Designing a minibinder for a MobV family relaxase

A tyrosine on a target helix stands out at this site, offering both an aromatic ring to lean against and a hydroxyl for hydrogen bonding. The target is a MobV family relaxase from Bacteroidales, and the binder has 67 residues. All structures and changes in binding here are predicted, not measured.

Target sequence: MGFVVLHMEKAHGSDSGTTAHIERFIIPKNADPTRTHLNRKLIEYPEGVKDRSAAIQRRLEEAGLTRKIGSNQVRAIRINVSATPEDMERIEREGRLDEWCADNLKYFADTFGKENIVAAHLHLDEKTPHMHVTLVPWKIQCKLPPKTKRFCPLKTFNNAPLKSLDRWGYYYFM

Starting binder: MLSEENLEILDIVVAAHMYFLSKGFSATAAISADDARVIAKKGKKIEDLDKEELEKLFKVLKKRAEN

That tyrosine, target Y107, meets L7, L10, D11 and V14 on the binder's first helix. Binder A29 and I31 pair through their backbones with target strand residues L6 and V4. Each step mutates the best design so far and is compared with it.

Q: Suppose we introduce E4Y. What happens to binding?

A: Predicted binding decreases. Binder E4, in the first helix, only grazes target R150, and with tyrosine the complex cannot be modelled reliably. The negative charge may suit this basic target loop despite the faint contact. E4 stays.

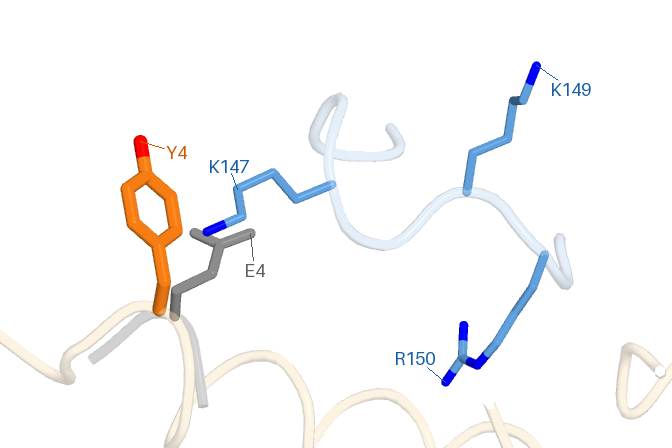
E4Y near target K147, K149 and R150, with the old side chain gray, the new one orange and target residues blue. Here and below, any dashes link polar atoms that lie close in one sampled model; the description keeps to bonds found in a majority of the models.

Q: Would you expect E8A to destabilise the complex?

A: No, predicted stability stays about the same. Neither glutamate nor alanine at this first-helix position holds a contact with the target, so the side chain seems to contribute little. With no gain, E8 is retained.

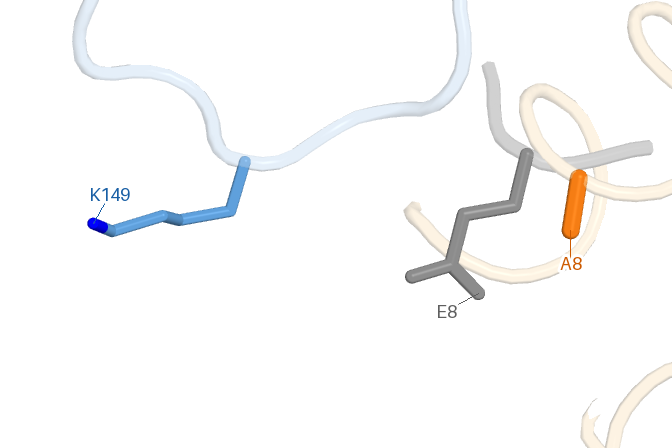
E8A beside target K149.

Q: Would L2I+L21E be preferred for engaging the target?

A: No, the best design so far is predicted to bind far better. Binder L2, in the opening loop, rests against target D103, while first-helix L21 touches target M8, E9, K10 and I77. The variant has no dependable placement. A charge beside the nonpolar M8 and I77 could be costly, but the mutations are not tested separately. Both are dropped.

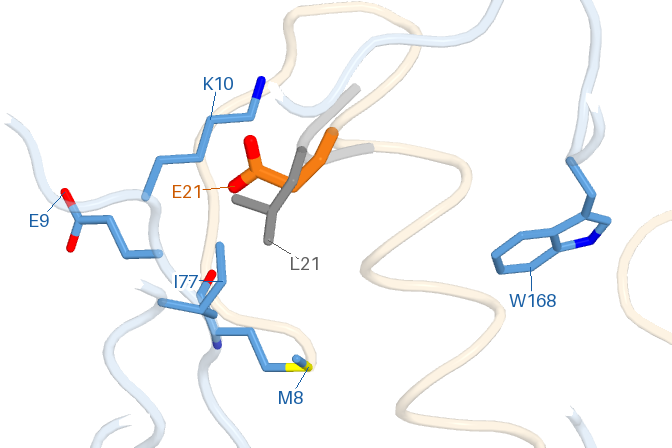
L21E with target M8, E9, K10, I77 and W168.

Q: Might L7Y+E8N bind more poorly?

A: Yes, poorer binding is expected. Binder L7 lies against target Y107 and R150, whereas tyrosine keeps only Y107. The binder moves, and its D11 loses the salt bridge to R150. Position 8 still makes no lasting contact and tolerates alanine, so the bulkier ring is the likelier cause. Neither mutation is kept.

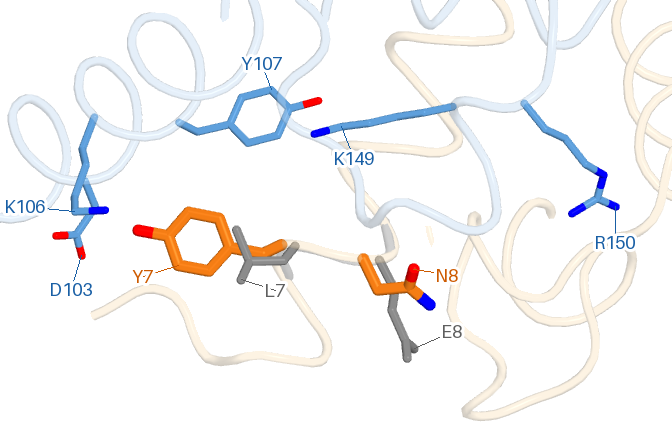
L7Y+E8N near target D103, K106, Y107, K149 and R150.

Q: Does A30I+I31A compromise binding?

A: It doesn't; it greatly strengthens predicted binding. In the binder's strand, A30 only brushes the target, but I30 settles against target F3 and V5. A31 preserves the backbone hydrogen bond to target V4, and binder S26 gains hydrogen bonds to target H7 and the M8 backbone. Isoleucine suits strands and nonpolar neighbours, though neither mutation can be credited alone. The pair is carried forward.

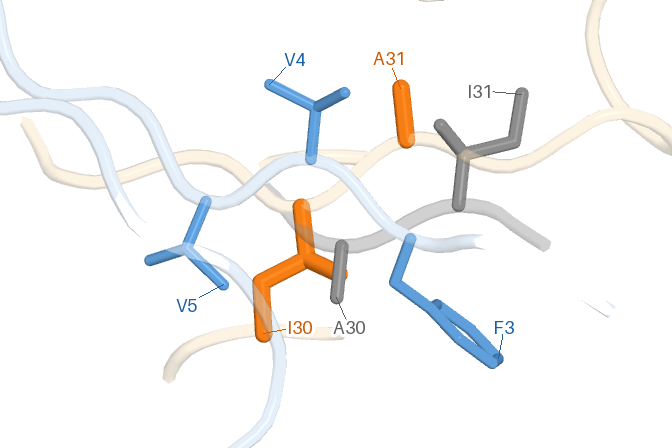
A30I+I31A alongside target F3, V4 and V5.

Q: What happens to binding with A31R+L54F?

A: Predicted binding falls sharply. Arginine at binder position 31 loses the backbone pairing with target V4, the binder repositions, and S26 loses its hydrogen bonds. Position 54, in the binder's third helix, stays off the interface. Either larger side chain might disturb the fit, and both are discarded.

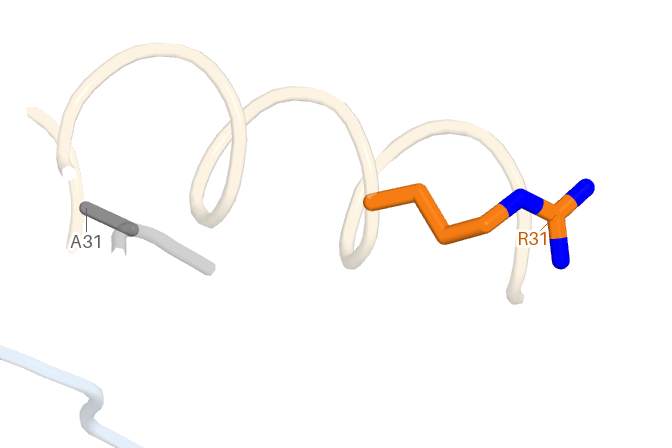
A31R, with the old binder laid onto the new pose and no target residue close enough to draw.

Q: Would you expect L54I to destabilise the complex?

A: Yes, the complex is likely much less stable. Neither side chain engages the target, yet binder S26 loses its hydrogen bonds to target H7 and M8. Isoleucine branches close to the backbone and may fit this helix less well, suggesting an effect through the binder's fold. L54 stays.

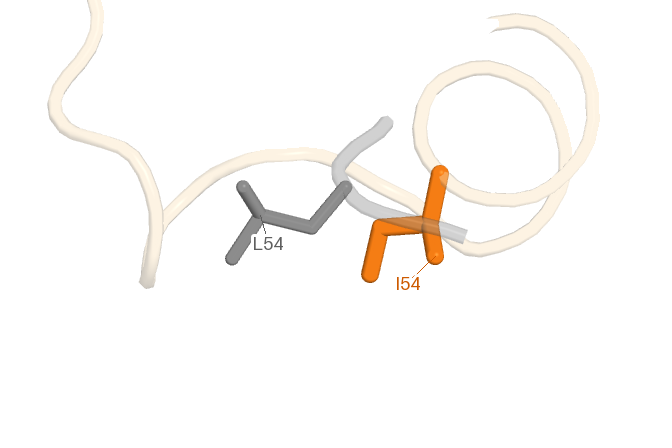
L54I, with the old binder laid onto the new pose and no target residue near enough to show.

Q: Would T28S be preferred for engaging the target?

A: No, the threonine version is predicted to bind far better. In the loop before the binder's strand, serine keeps threonine's hydrogen bonds to target H7, but nearby binder S26 loses its own. Threonine's methyl group may help hold the loop in shape. T28 remains.

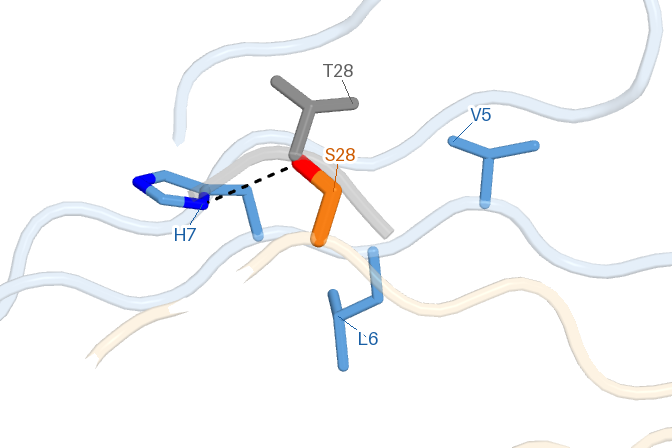
T28S beside target V5, L6 and H7.

Q: Might L10F+L54E bind more poorly?

A: Yes, much poorer binding is expected. Binder L10 fits against target V4 and Y107, while L54 lies away from the interface. The variant yields no trustworthy arrangement. Phenylalanine may crowd the site, but since even isoleucine fares badly at 54, glutamate there could be enough. Both are set aside.

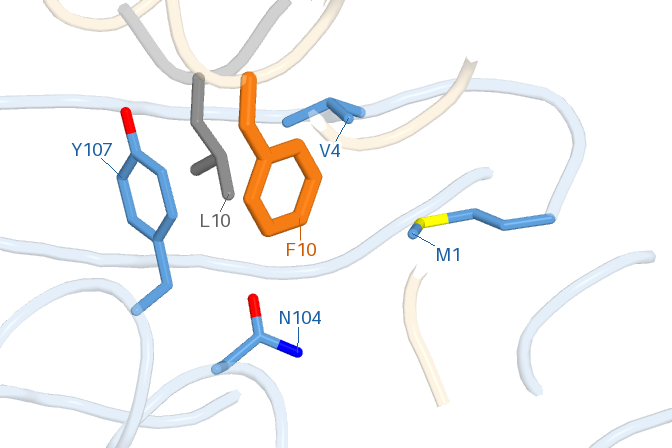
L10F among target M1, V4, N104 and Y107.

Q: Does D34L+E47W compromise binding?

A: Yes, predicted binding is severely compromised. In the binder's second helix, D34 touches target M1, and leucine gives that up. Loop residue E47 has no persistent partner in this design, whereas tryptophan reaches target F3 and T84. However, the binder sits differently, and its H17 loses a hydrogen bond to the target L6 backbone. The new contacts apparently do not repay the disruption, and the pair is dropped.

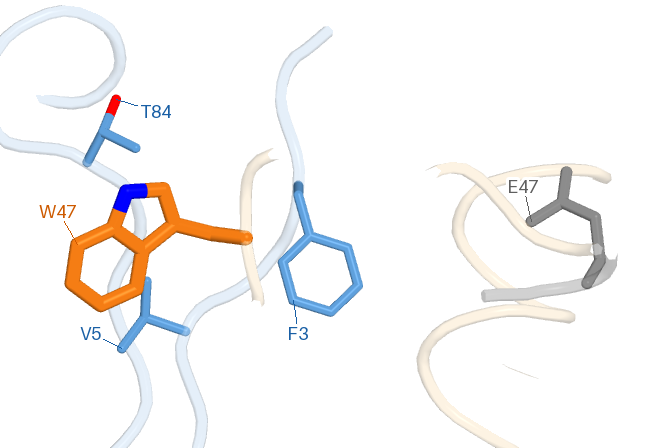
E47W near target F3, V5 and T84, with the old binder laid onto the new pose.

Q: Suppose we introduce A31M. What happens to binding?

A: Predicted binding drops steeply. The backbone bond to target V4 survives, but binder S26 loses its bond to target H7 while binder A27 gains one. These modest changes explain little. Together with the isoleucine and arginine variants, the result suggests that a small side chain fits best here. A31 stays.

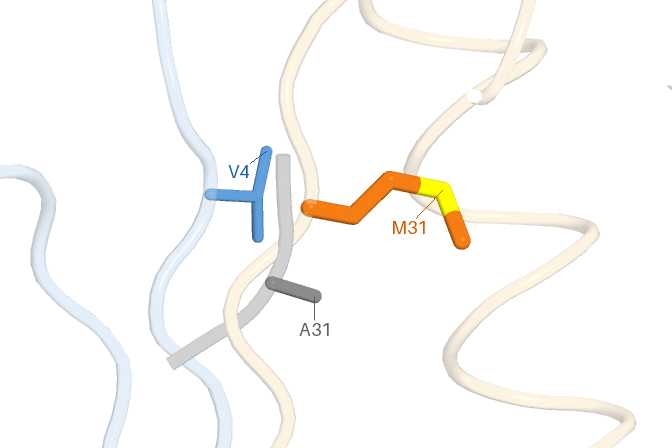
A31M next to target V4.

Q: Would you expect A27L to destabilise the complex?

A: Yes, it is likely destabilised considerably. Binder A27 only skims target L6 and H7. Leucine gains a backbone hydrogen bond to H7, but binder S26 loses its hydrogen bonds and T28 loses its backbone bond. The added bulk probably distorts this loop, so A27 is kept.

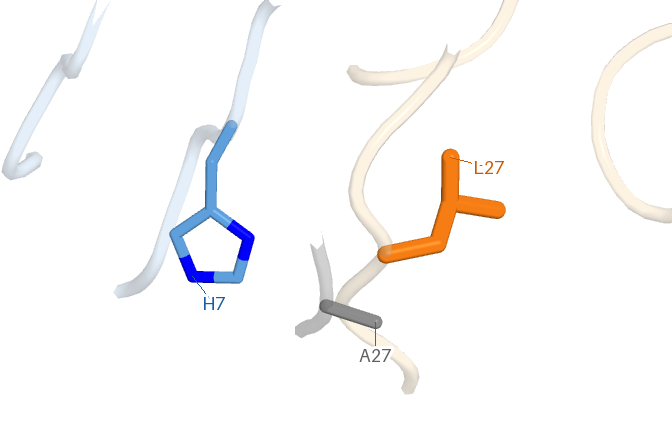
A27L beside target H7.

Q: Would N6E be preferred for engaging the target?

A: Yes, it is predicted to bind better. Neither residue at this first-helix position has a consistent target partner. Elsewhere, binder V13 picks up target V4, M18 picks up target M8, and A27 gains a backbone bond to target H7, while binder L21 loses several contacts. Glutamate favors helices more than asparagine does, so the benefit may be indirect. N6E is carried forward.

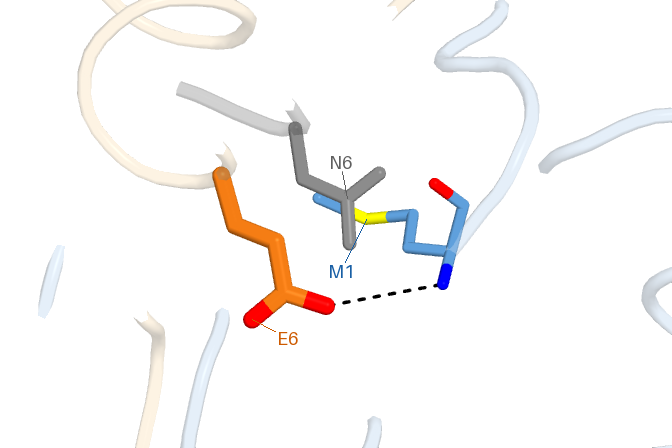
N6E near target M1.

Q: Might D11E bind more poorly?

A: Yes, far poorer binding is expected. Binder D11 hydrogen-bonds to target Y107 and forms a salt bridge with target R150. Glutamate gives these up, instead lying against Y107 and target F151 and bonding to the F151 backbone. The charge is unchanged, so the extra methylene probably puts it out of position. D11 stays.

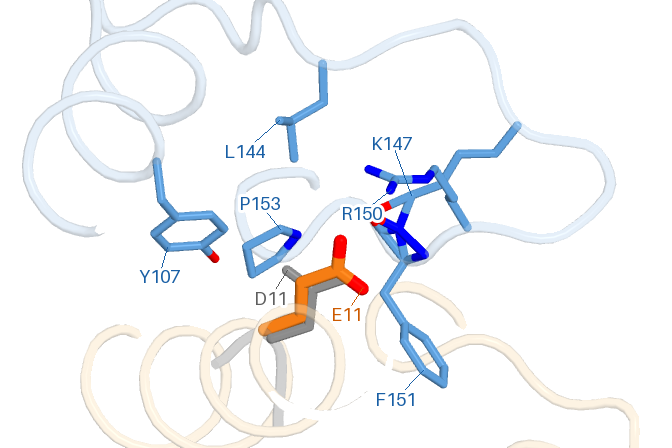
D11E with target Y107, R150, F151 and P153.

Q: Does E6V+T28H compromise binding?

A: Yes, predicted binding is heavily compromised. Binder V6 makes only glancing contact with target G2 and V4. Binder H28 leans on target H7 without threonine's hydrogen bonds, and the binder shifts. Valine is a weak helix former and histidine may unsettle the loop, but their shares cannot be separated. Neither is kept.

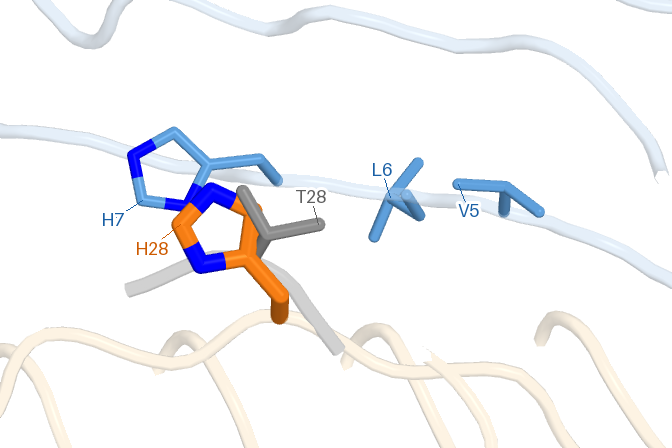
T28H beside target V5, L6 and H7.

The best design overall carries N6E+A30I+I31A. It is predicted to bind far better than the start, with a confidently modelled interface.

Final binder: MLSEEELEILDIVVAAHMYFLSKGFSATAIASADDARVIAKKGKKIEDLDKEELEKLFKVLKKRAEN

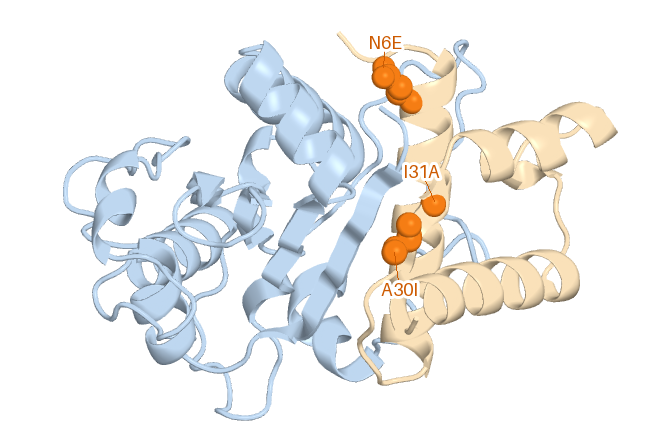
The final complex, with the target pale blue, the binder pale orange and side chains that differ from the start as orange spheres.

What does this target want? The predictions favor a helix and a strand working together. On the binder's helix, aliphatic L7, L10 and V14 surround target Y107, and a short acidic D11 links Y107 with R150. Binder H17 hydrogen-bonds to the target L6 backbone, while M18 covers target M8 and F112. On the binder's strand, they favor backbone pairing at 29 and 31, a branched nonpolar residue at 30 against target F3 and V5, and a small one at 31. The preceding loop does best with compact S26, A27 and T28 along target H7 and M8.

The predictions also favor binder E4, E6 and L54, despite little or no direct contact. They weigh against a longer acid at 11, bulk at 27 or 31, and replacing T28 even with serine. Aromatics at 7 or 10 and a charge at 21 are suspect too, though each is seen only alongside another mutation.